# Side-chain preferences of a minibinder against Protein C10

Target, Protein C10 from Panpulmonata (possibly one domain of it): MAYGKPHLTLHECKGALRDILDTFNLPENVAKLDEARLAAGNDMLKSMQNIFPTATQMQIQVIERYGFLADGEGLVQFTKVVRSYEDQDPDVRLLNSQLRSILLPPVTVTHPNVNQNGGS

Starting binder, 72 residues: DPDEERRRRPFRAEIRLYDANGRLLGSIEMTLTESAARVLLRYFKDRYPNYRLRFRDLDGDLELDNASDIDQ

A model of the two together, with the target as the first chain:
């Protein structure tokens, strides 16, 4: 948005997403993310608790270079920009899918789908 | 700006996970800002559309979920 919220062109949006993914792959950051992932195990709620804060700090540093606030408000606005392109651009869709998999890795949610009579 | 300052203040959140039928699957506590919670809700909605995630401020009245508030 021109009147107080940053906006990216499609090209800049792809560049920002690639820069975030490259940042996650720096050796120090890989180590931090791996430690958080191991601590969370295969639990969705623990993954949110352990992985999300570390990963979003790395994202914030990247998006600041693209004019977003270096905090959660900037990240909210960046996420909205990415979503605005995701439906119309397969590269943005792929890059954002990769980002989403890092922030919320595929984990098992324990669900009571076991065939047990009388259980609830 | 008081609203912006409030959104940047960390709060103790109870995070509850529900299945599509409204059954509580689990909960944890996490301290985060409202802005961070909204980002997490957006990614969660995109990743797990059949589940519900709700944040409740343990020391106040704020509640957020992935059904309505994440695009503000």
């Amino acid at each position: 948005m021109a009147y107080g919220k940053p906006h990216l062109t499609l090209h800049e949006c792809k560049g920002a997403l690639r820069d975030i993914l490259d940042t996650f792959n720096l050796p120090e950051n890989v180590a931090k993310l791996d430690e958080a992932r191991l601590a969370a195990g295969n639990d969705m709620l623990k993954s949110m608790q352990n992985i999300f804060p570390t990963a979003t700090q790395m994202q914030i540093q990247v998006i600041e270079r693209y004019g977003f606030l270096a905090d959660g408000e900037g990240l909210v606005q960046f996420t909205k920009v990415v979503r605005s392109y995701e439906d119309q651009d397969p590269d943005v869709r792929l890059l954002n899918s990769q980002l989403r998999s890092i922030l919320l890795p595929p984990v098992t949610v324990t669900h009571p789908n076991v065939n047990q009579n009388g259980g609830s | 700006d008081p609203d912006e300052e409030r959104r940047r203040r960390p709060f103790r959140a109870e995070i509850r996970l529900y299945d599509a039928n409204g059954r509580l699957l689990g909960s944890i506590e996490m301290t985060l800002t409202e802005s961070a919670a909204r980002v997490l809700l957006r990614y969660f909605k995109d990743r797990y559309p059949n589940y519900r995630l709700r944040f409740r401020d343990l020391d106040g009245d704020l509640e957020l979920d992935n059904a309505s508030d994440i695009d503000q």

The site is largely helical. Target M44, L45, M48 and F52 offer a nonpolar surface, charged residues include target E73, R83 and R100, and a proline-rich loop runs on from target L104. The binder meets it mainly with its second helix and adjoining β-sheet.

Structures and binding outcomes alike are predictions from a modeled interface, and none is measured. Each round mutates the incumbent, the best design so far, and is compared with it.

## The sheet and helix 2

Round 1. If A20→P + L25→V + M30→I is introduced, binding is predicted to weaken. Binder position 20 has no stable contact either way, while V25 leaves target V109 and only grazes T110 and H111. Binder M30 lies against target Q49 and P53, but I30 keeps only Q49. The shorter, β-branched side chain may lack the reach, though its effect is not isolated. The starting design remains the incumbent.

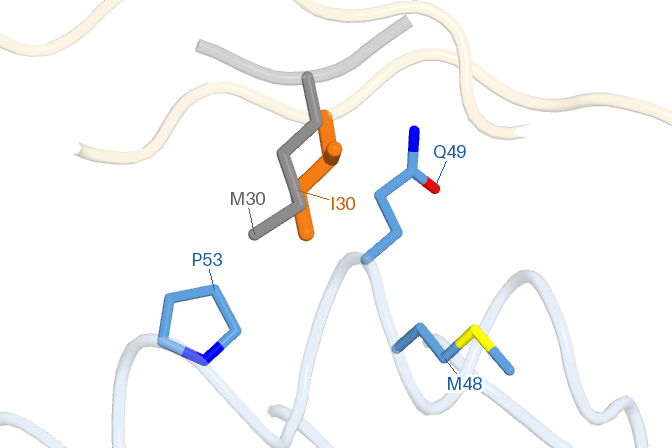
Binder M30→I beside target M48, Q49 and P53, with the old side chain gray, the new one orange and target residues blue. In every panel, a dashed line is a polar contact in that particular model; the description keeps to bonds found in a majority of the models.

Round 2. With L17→G + M30→L + D71→A, predicted affinity worsens. Binder L17 covers target M44 and L45, whereas glycine hardly reaches L45. Binder L30 retains both of methionine's partners, and position 71 has no lasting contact before or after. Lost nonpolar packing is a plausible cause, as is glycine's poor fit to a β-strand.

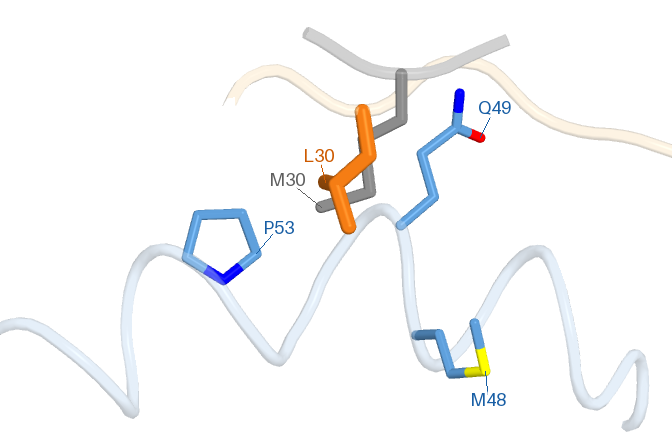
Binder M30→L beside target M48, Q49 and P53.

Round 3. The G26→K + R42→L + F44→Y variant is predicted to bind less favorably than the incumbent. Two changes look helpful: binder K26 forms a salt bridge with target D43, and L42 removes a positive charge beside target R83 while reaching T79. Binder Y44, however, keeps only target M44 of phenylalanine's two partners, M44 and M48. Its hydroxyl may suit this nonpolar patch poorly, but the three effects cannot be separated.

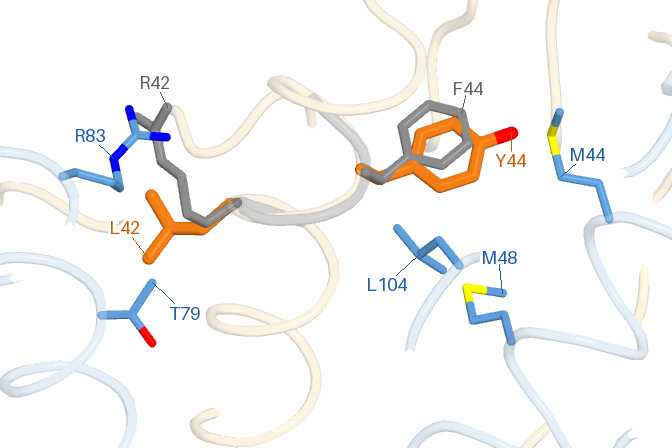
Binder R42→L and F44→Y with target M44, M48, T79, R83 and L104.

Round 4. Introducing D19→Q + R23→L + F44→I is expected to weaken binding. Binder loop positions 19 and 23 stay clear of the target. Binder I44 keeps target M44 and M48 and adds L104, so no lost partner explains the decline. Isoleucine may fill the space less well than a flat ring, or the loop mutations may act indirectly.

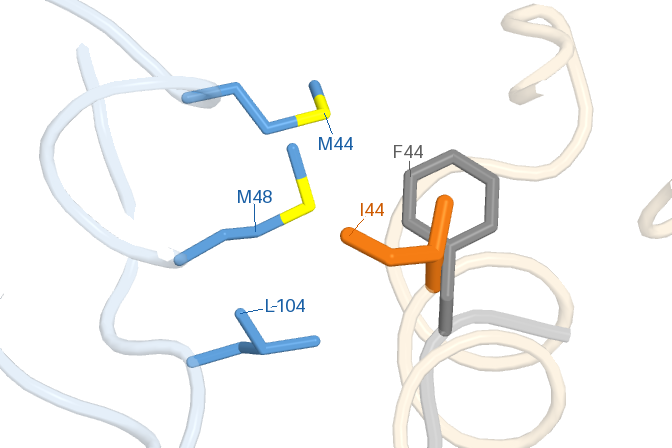
Binder F44→I among target M44, M48 and L104.

Round 5. For M30→Y alone, computed affinity worsens. Tyrosine still rests on target Q49 and P53, although binder F44 loses touch with target M48. A rigid ring may settle here less easily than flexible methionine, which fits the declines that accompany isoleucine and leucine at this position.

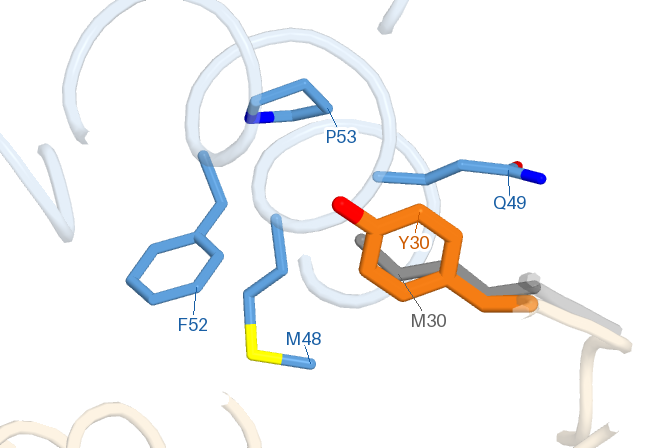
Binder M30→Y beside target M48, Q49, F52 and P53.

Round 6. The Y43→R variant is predicted to bind far less favorably than the incumbent. Binder Y43 hydrogen-bonds to target Q59 and lies against R100 and L103. With arginine, the complex cannot be modeled reliably, so its contacts are unknown. The swap presumably sacrifices ring packing and brings a positive charge into a partly nonpolar pocket near target R100.

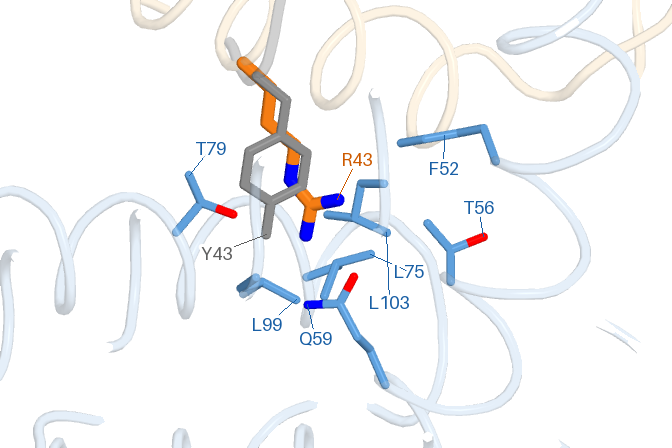
Binder Y43→R, laid onto the earlier design's pose, among target F52, Q59, L75, T79 and L103.

## The binder's tail and the target's proline-rich loop

Round 7. If binder D71→F is introduced, binding is predicted to improve. The aspartate, next to the binder's C-terminus, has no stable partner, whereas phenylalanine lies across target V76, T79 and K80. Valine, the threonine methyl group and the lysine's hydrocarbon stem all offer nonpolar surface, and covering it probably outweighs the loss of binder R47's contact with target L104. This variant becomes the incumbent.

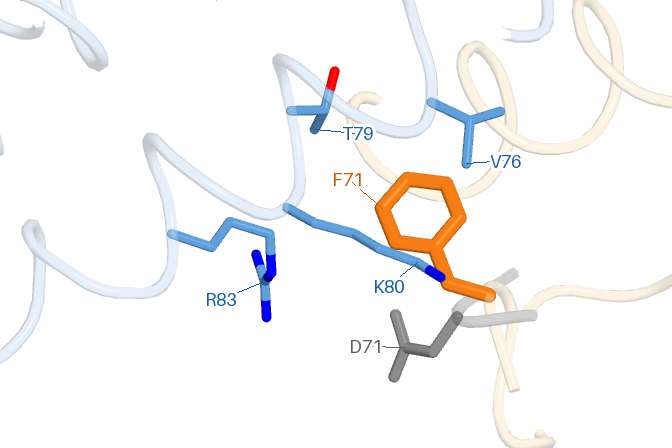
Binder D71→F with target V76, T79, K80 and R83.

Round 8. With R47→H + L53→Y + F71→L, predicted affinity worsens sharply. In the incumbent, binder R47 touches target R100 and P106, L53 touches target M48, and F71 covers its new patch. The variant yields no trustworthy binding geometry. Tyrosine could crowd target M48 and leucine could cover less than phenylalanine, but no single mutation can be blamed.

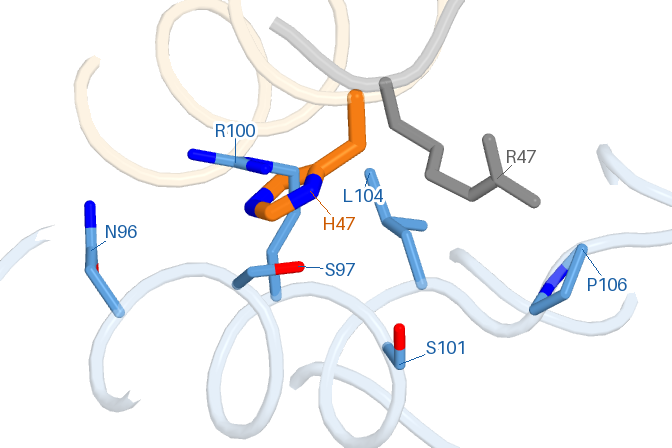
Binder R47→H, laid onto the earlier design's pose, near target R100, S101, L104 and P106.

Round 9. The L25→N + R47→E + Y51→F variant is computed to bind about as favorably as the incumbent. Binder positions 25 and 51 both let go of target V109, with N25 only brushing T110. Binder E47 trades arginine's packing for a salt bridge with target R100. Gains and losses may cancel, or these contacts may all matter little. The incumbent is retained.

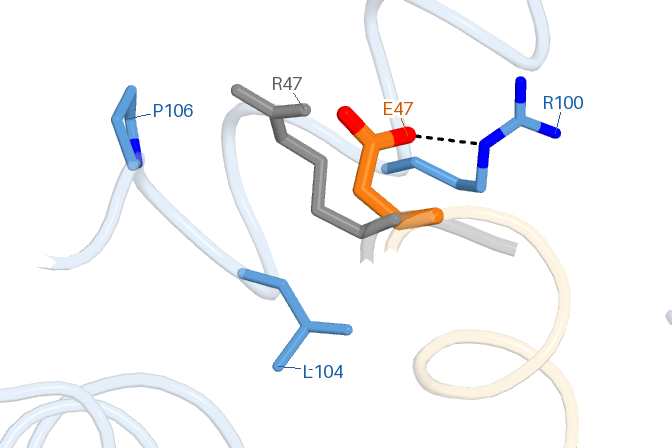
Binder R47→E near target R100, L104 and P106.

Round 10. Introducing L25→M is expected to leave binding about the same. Methionine keeps target V109 and extends to H111. Together with the previous round, this suggests that contact with this end of the target loop contributes little. Binder L25 stays.

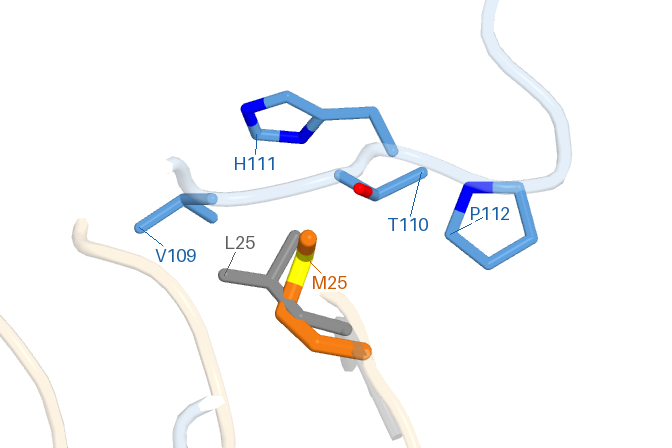
Binder L25→M beside target V109, T110, H111 and P112.

## Strand 2 and the neighboring helices

Round 11. With I28→V + L32→I + A36→L, computed affinity improves. Binder V28 keeps isoleucine's contacts with target L45 and Q49, and position 32 has no consistent partner before or after. Binder A36 only grazes target F52, but L36 settles against target G72, where the absence of a side chain leaves room for a larger neighbor. Binder R8 also gains packing against target E73. Filling space near the glycine is a plausible explanation, though untested alone. All three mutations join F71 in the new incumbent.

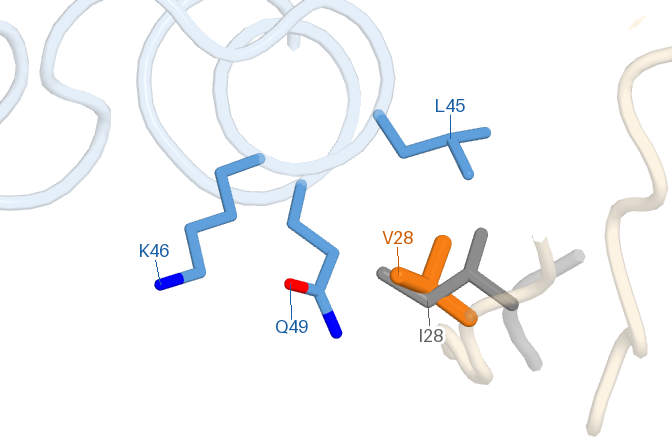
Binder I28→V beside target L45, K46 and Q49.

Round 12. The R8→M variant is predicted to bind about as favorably as the incumbent. Binder R8 forms a salt bridge with target D71 and lies along E73. Methionine touches both without the charge pairing, so the bridge seems dispensable, perhaps because water competes for the charges. Binder R8 is kept.

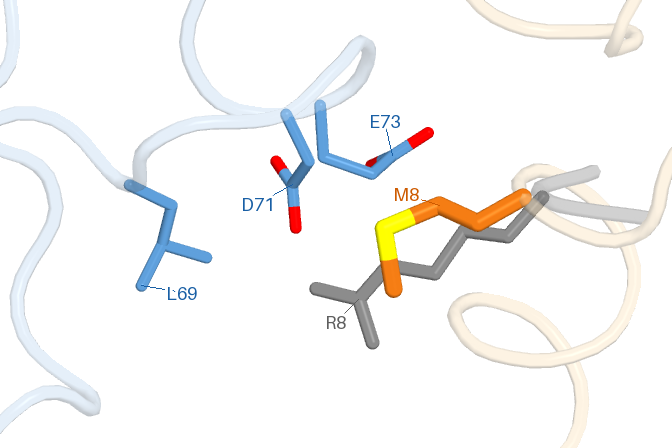
Binder R8→M near target L69, D71 and E73.

## Helix 2 and the following loop

Round 13. If D46→A + R47→K + Y48→H is introduced, binding is predicted to weaken. Binder D46, which pairs with target R100 in the starting design, now pairs with R83, and alanine replaces that salt bridge with simple packing against R100. Binder K47 exchanges target P106 for L104 and a hydrogen bond to S101. Binder H48 keeps target M44 but shifts from L104 toward P106, V107 and the P105 backbone. These new contacts may not repay the loss of the acid and the larger ring.

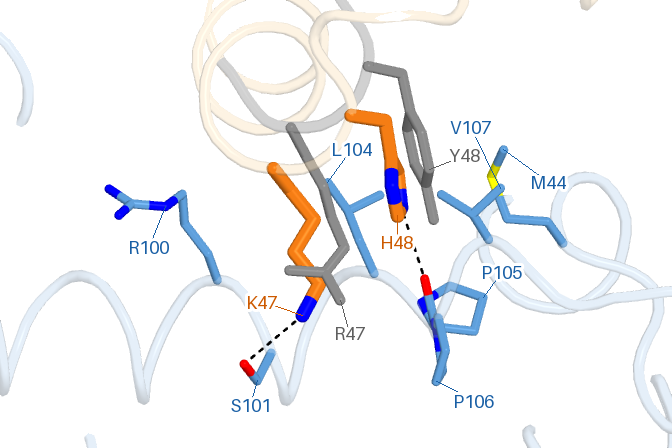
Binder Y48→H and R47→K with target M44, S101, L104, P105, P106 and V107.

Round 14. With L24→M + S27→V + Y48→W, predicted affinity falls steeply. In the incumbent, binder L24 has no stable contact, S27 just reaches target L45, and Y48 sits against target M44 and L104. No dependable model of the variant complex emerges. Tryptophan may be too large for the tyrosine's space, although the other mutations could contribute.

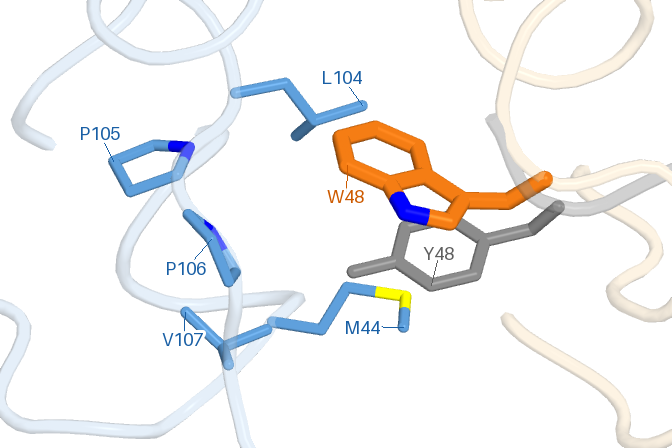
Binder Y48→W, laid onto the earlier design's pose, near target M44, L104, P105, P106 and V107.

Round 15. The V28→I + R42→W + Y43→Q variant is computed to bind less favorably than the incumbent. Restoring binder I28 keeps the same partners, and W42 lies on target T79 and R83 without arginine's repulsion. Binder Q43 retains target L103 and hydrogen-bonds to R100, while binder D46 pairs with R100 but nears the like-charged target E86. The contacts give no clear cause, though loss of the ring at position 43 would agree with round 6.

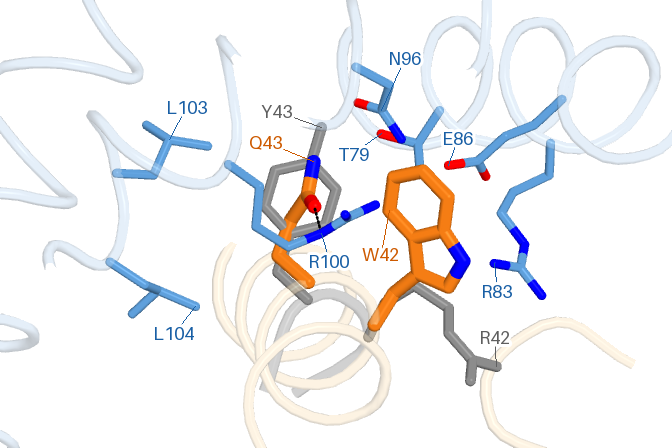
Binder Y43→Q and R42→W with target T79, R83, E86, R100 and L103.

Round 16. Introducing F44→Y alone is expected to weaken binding. Tyrosine keeps all of phenylalanine's current partners, target M44, M48 and L104, and adds a hydrogen bond to the M44 backbone. That bond probably fails to repay the cost of removing a hydroxyl from water and fitting it into nonpolar surroundings. The same mutation could therefore account for some of the decline in round 3.

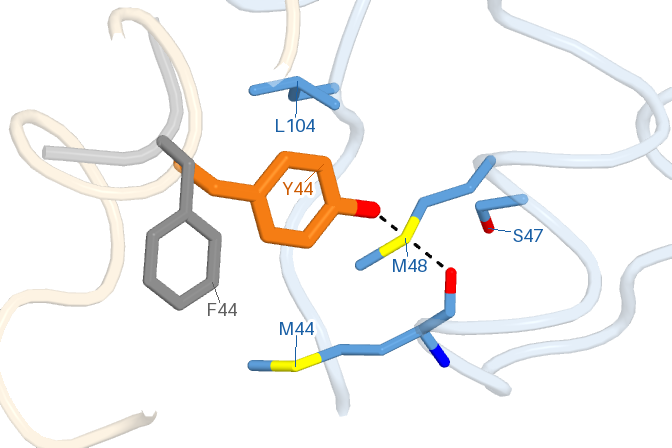
Binder F44→Y among target M44, S47, M48 and L104.

Round 17. For R47→E alone, predicted affinity is roughly maintained. Glutamate gives up target P106 for contact with L104 and a salt bridge with R100. Meanwhile, binder D46 approaches target E86, and binder M30 and F44 lose contact with target M48, which may offset any gain. As in round 9, charge reversal here is tolerated without evident benefit, and binder R47 stays.

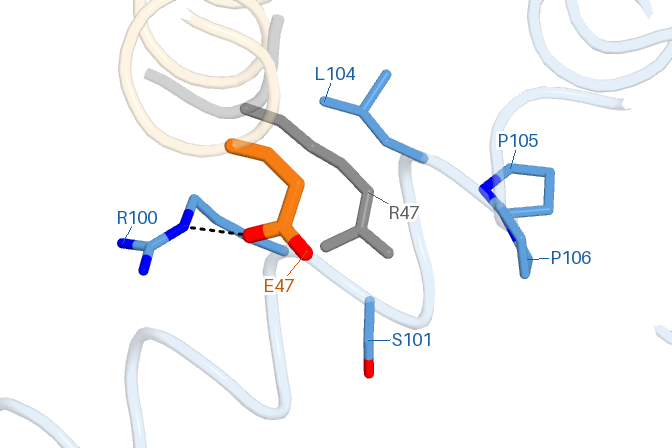
Binder R47→E near target R100, S101, L104, P105 and P106.

## The whole interface

The best design comes from round 11 and carries I28→V + L32→I + A36→L + D71→F. It has a confidently modeled interface and is predicted to bind far better than the starting design.

Final binder: DPDEERRRRPFRAEIRLYDANGRLLGSVEMTITESLARVLLRYFKDRYPNYRLRFRDLDGDLELDNASDIFQ

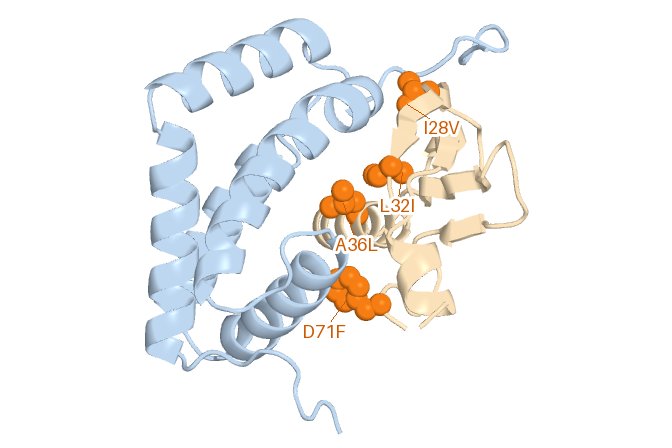
The final complex, with the target pale blue, the binder pale orange and side chains that differ from the start as orange spheres.

The predictions favor well-fitted nonpolar packing. Binder L17, L40, F44 and L53 cover the patch around target M44 and M48, and binder V39 meets target F52, L75 and V76. Single mutations support phenylalanine at binder position 44, flexible methionine at 30, tyrosine at 43, and phenylalanine at 71 against target V76, T79 and K80. Evidence from combined mutations, which is less certain, favors leucine at binder position 36 along with V28 and I32, and retention of L17, D46 and Y48.

The predictions argue against a positive charge at binder position 43, tyrosine at 30 or 44 and, more tentatively, tryptophan at 48 or tyrosine at 53. Binder positions 8, 25 and 47 accept some substitutions with little computed effect. No added salt bridge or hydrogen bond accompanies a predicted improvement, so the modeled target appears mainly to reward covering its open nonpolar surface while preserving the packing already in place.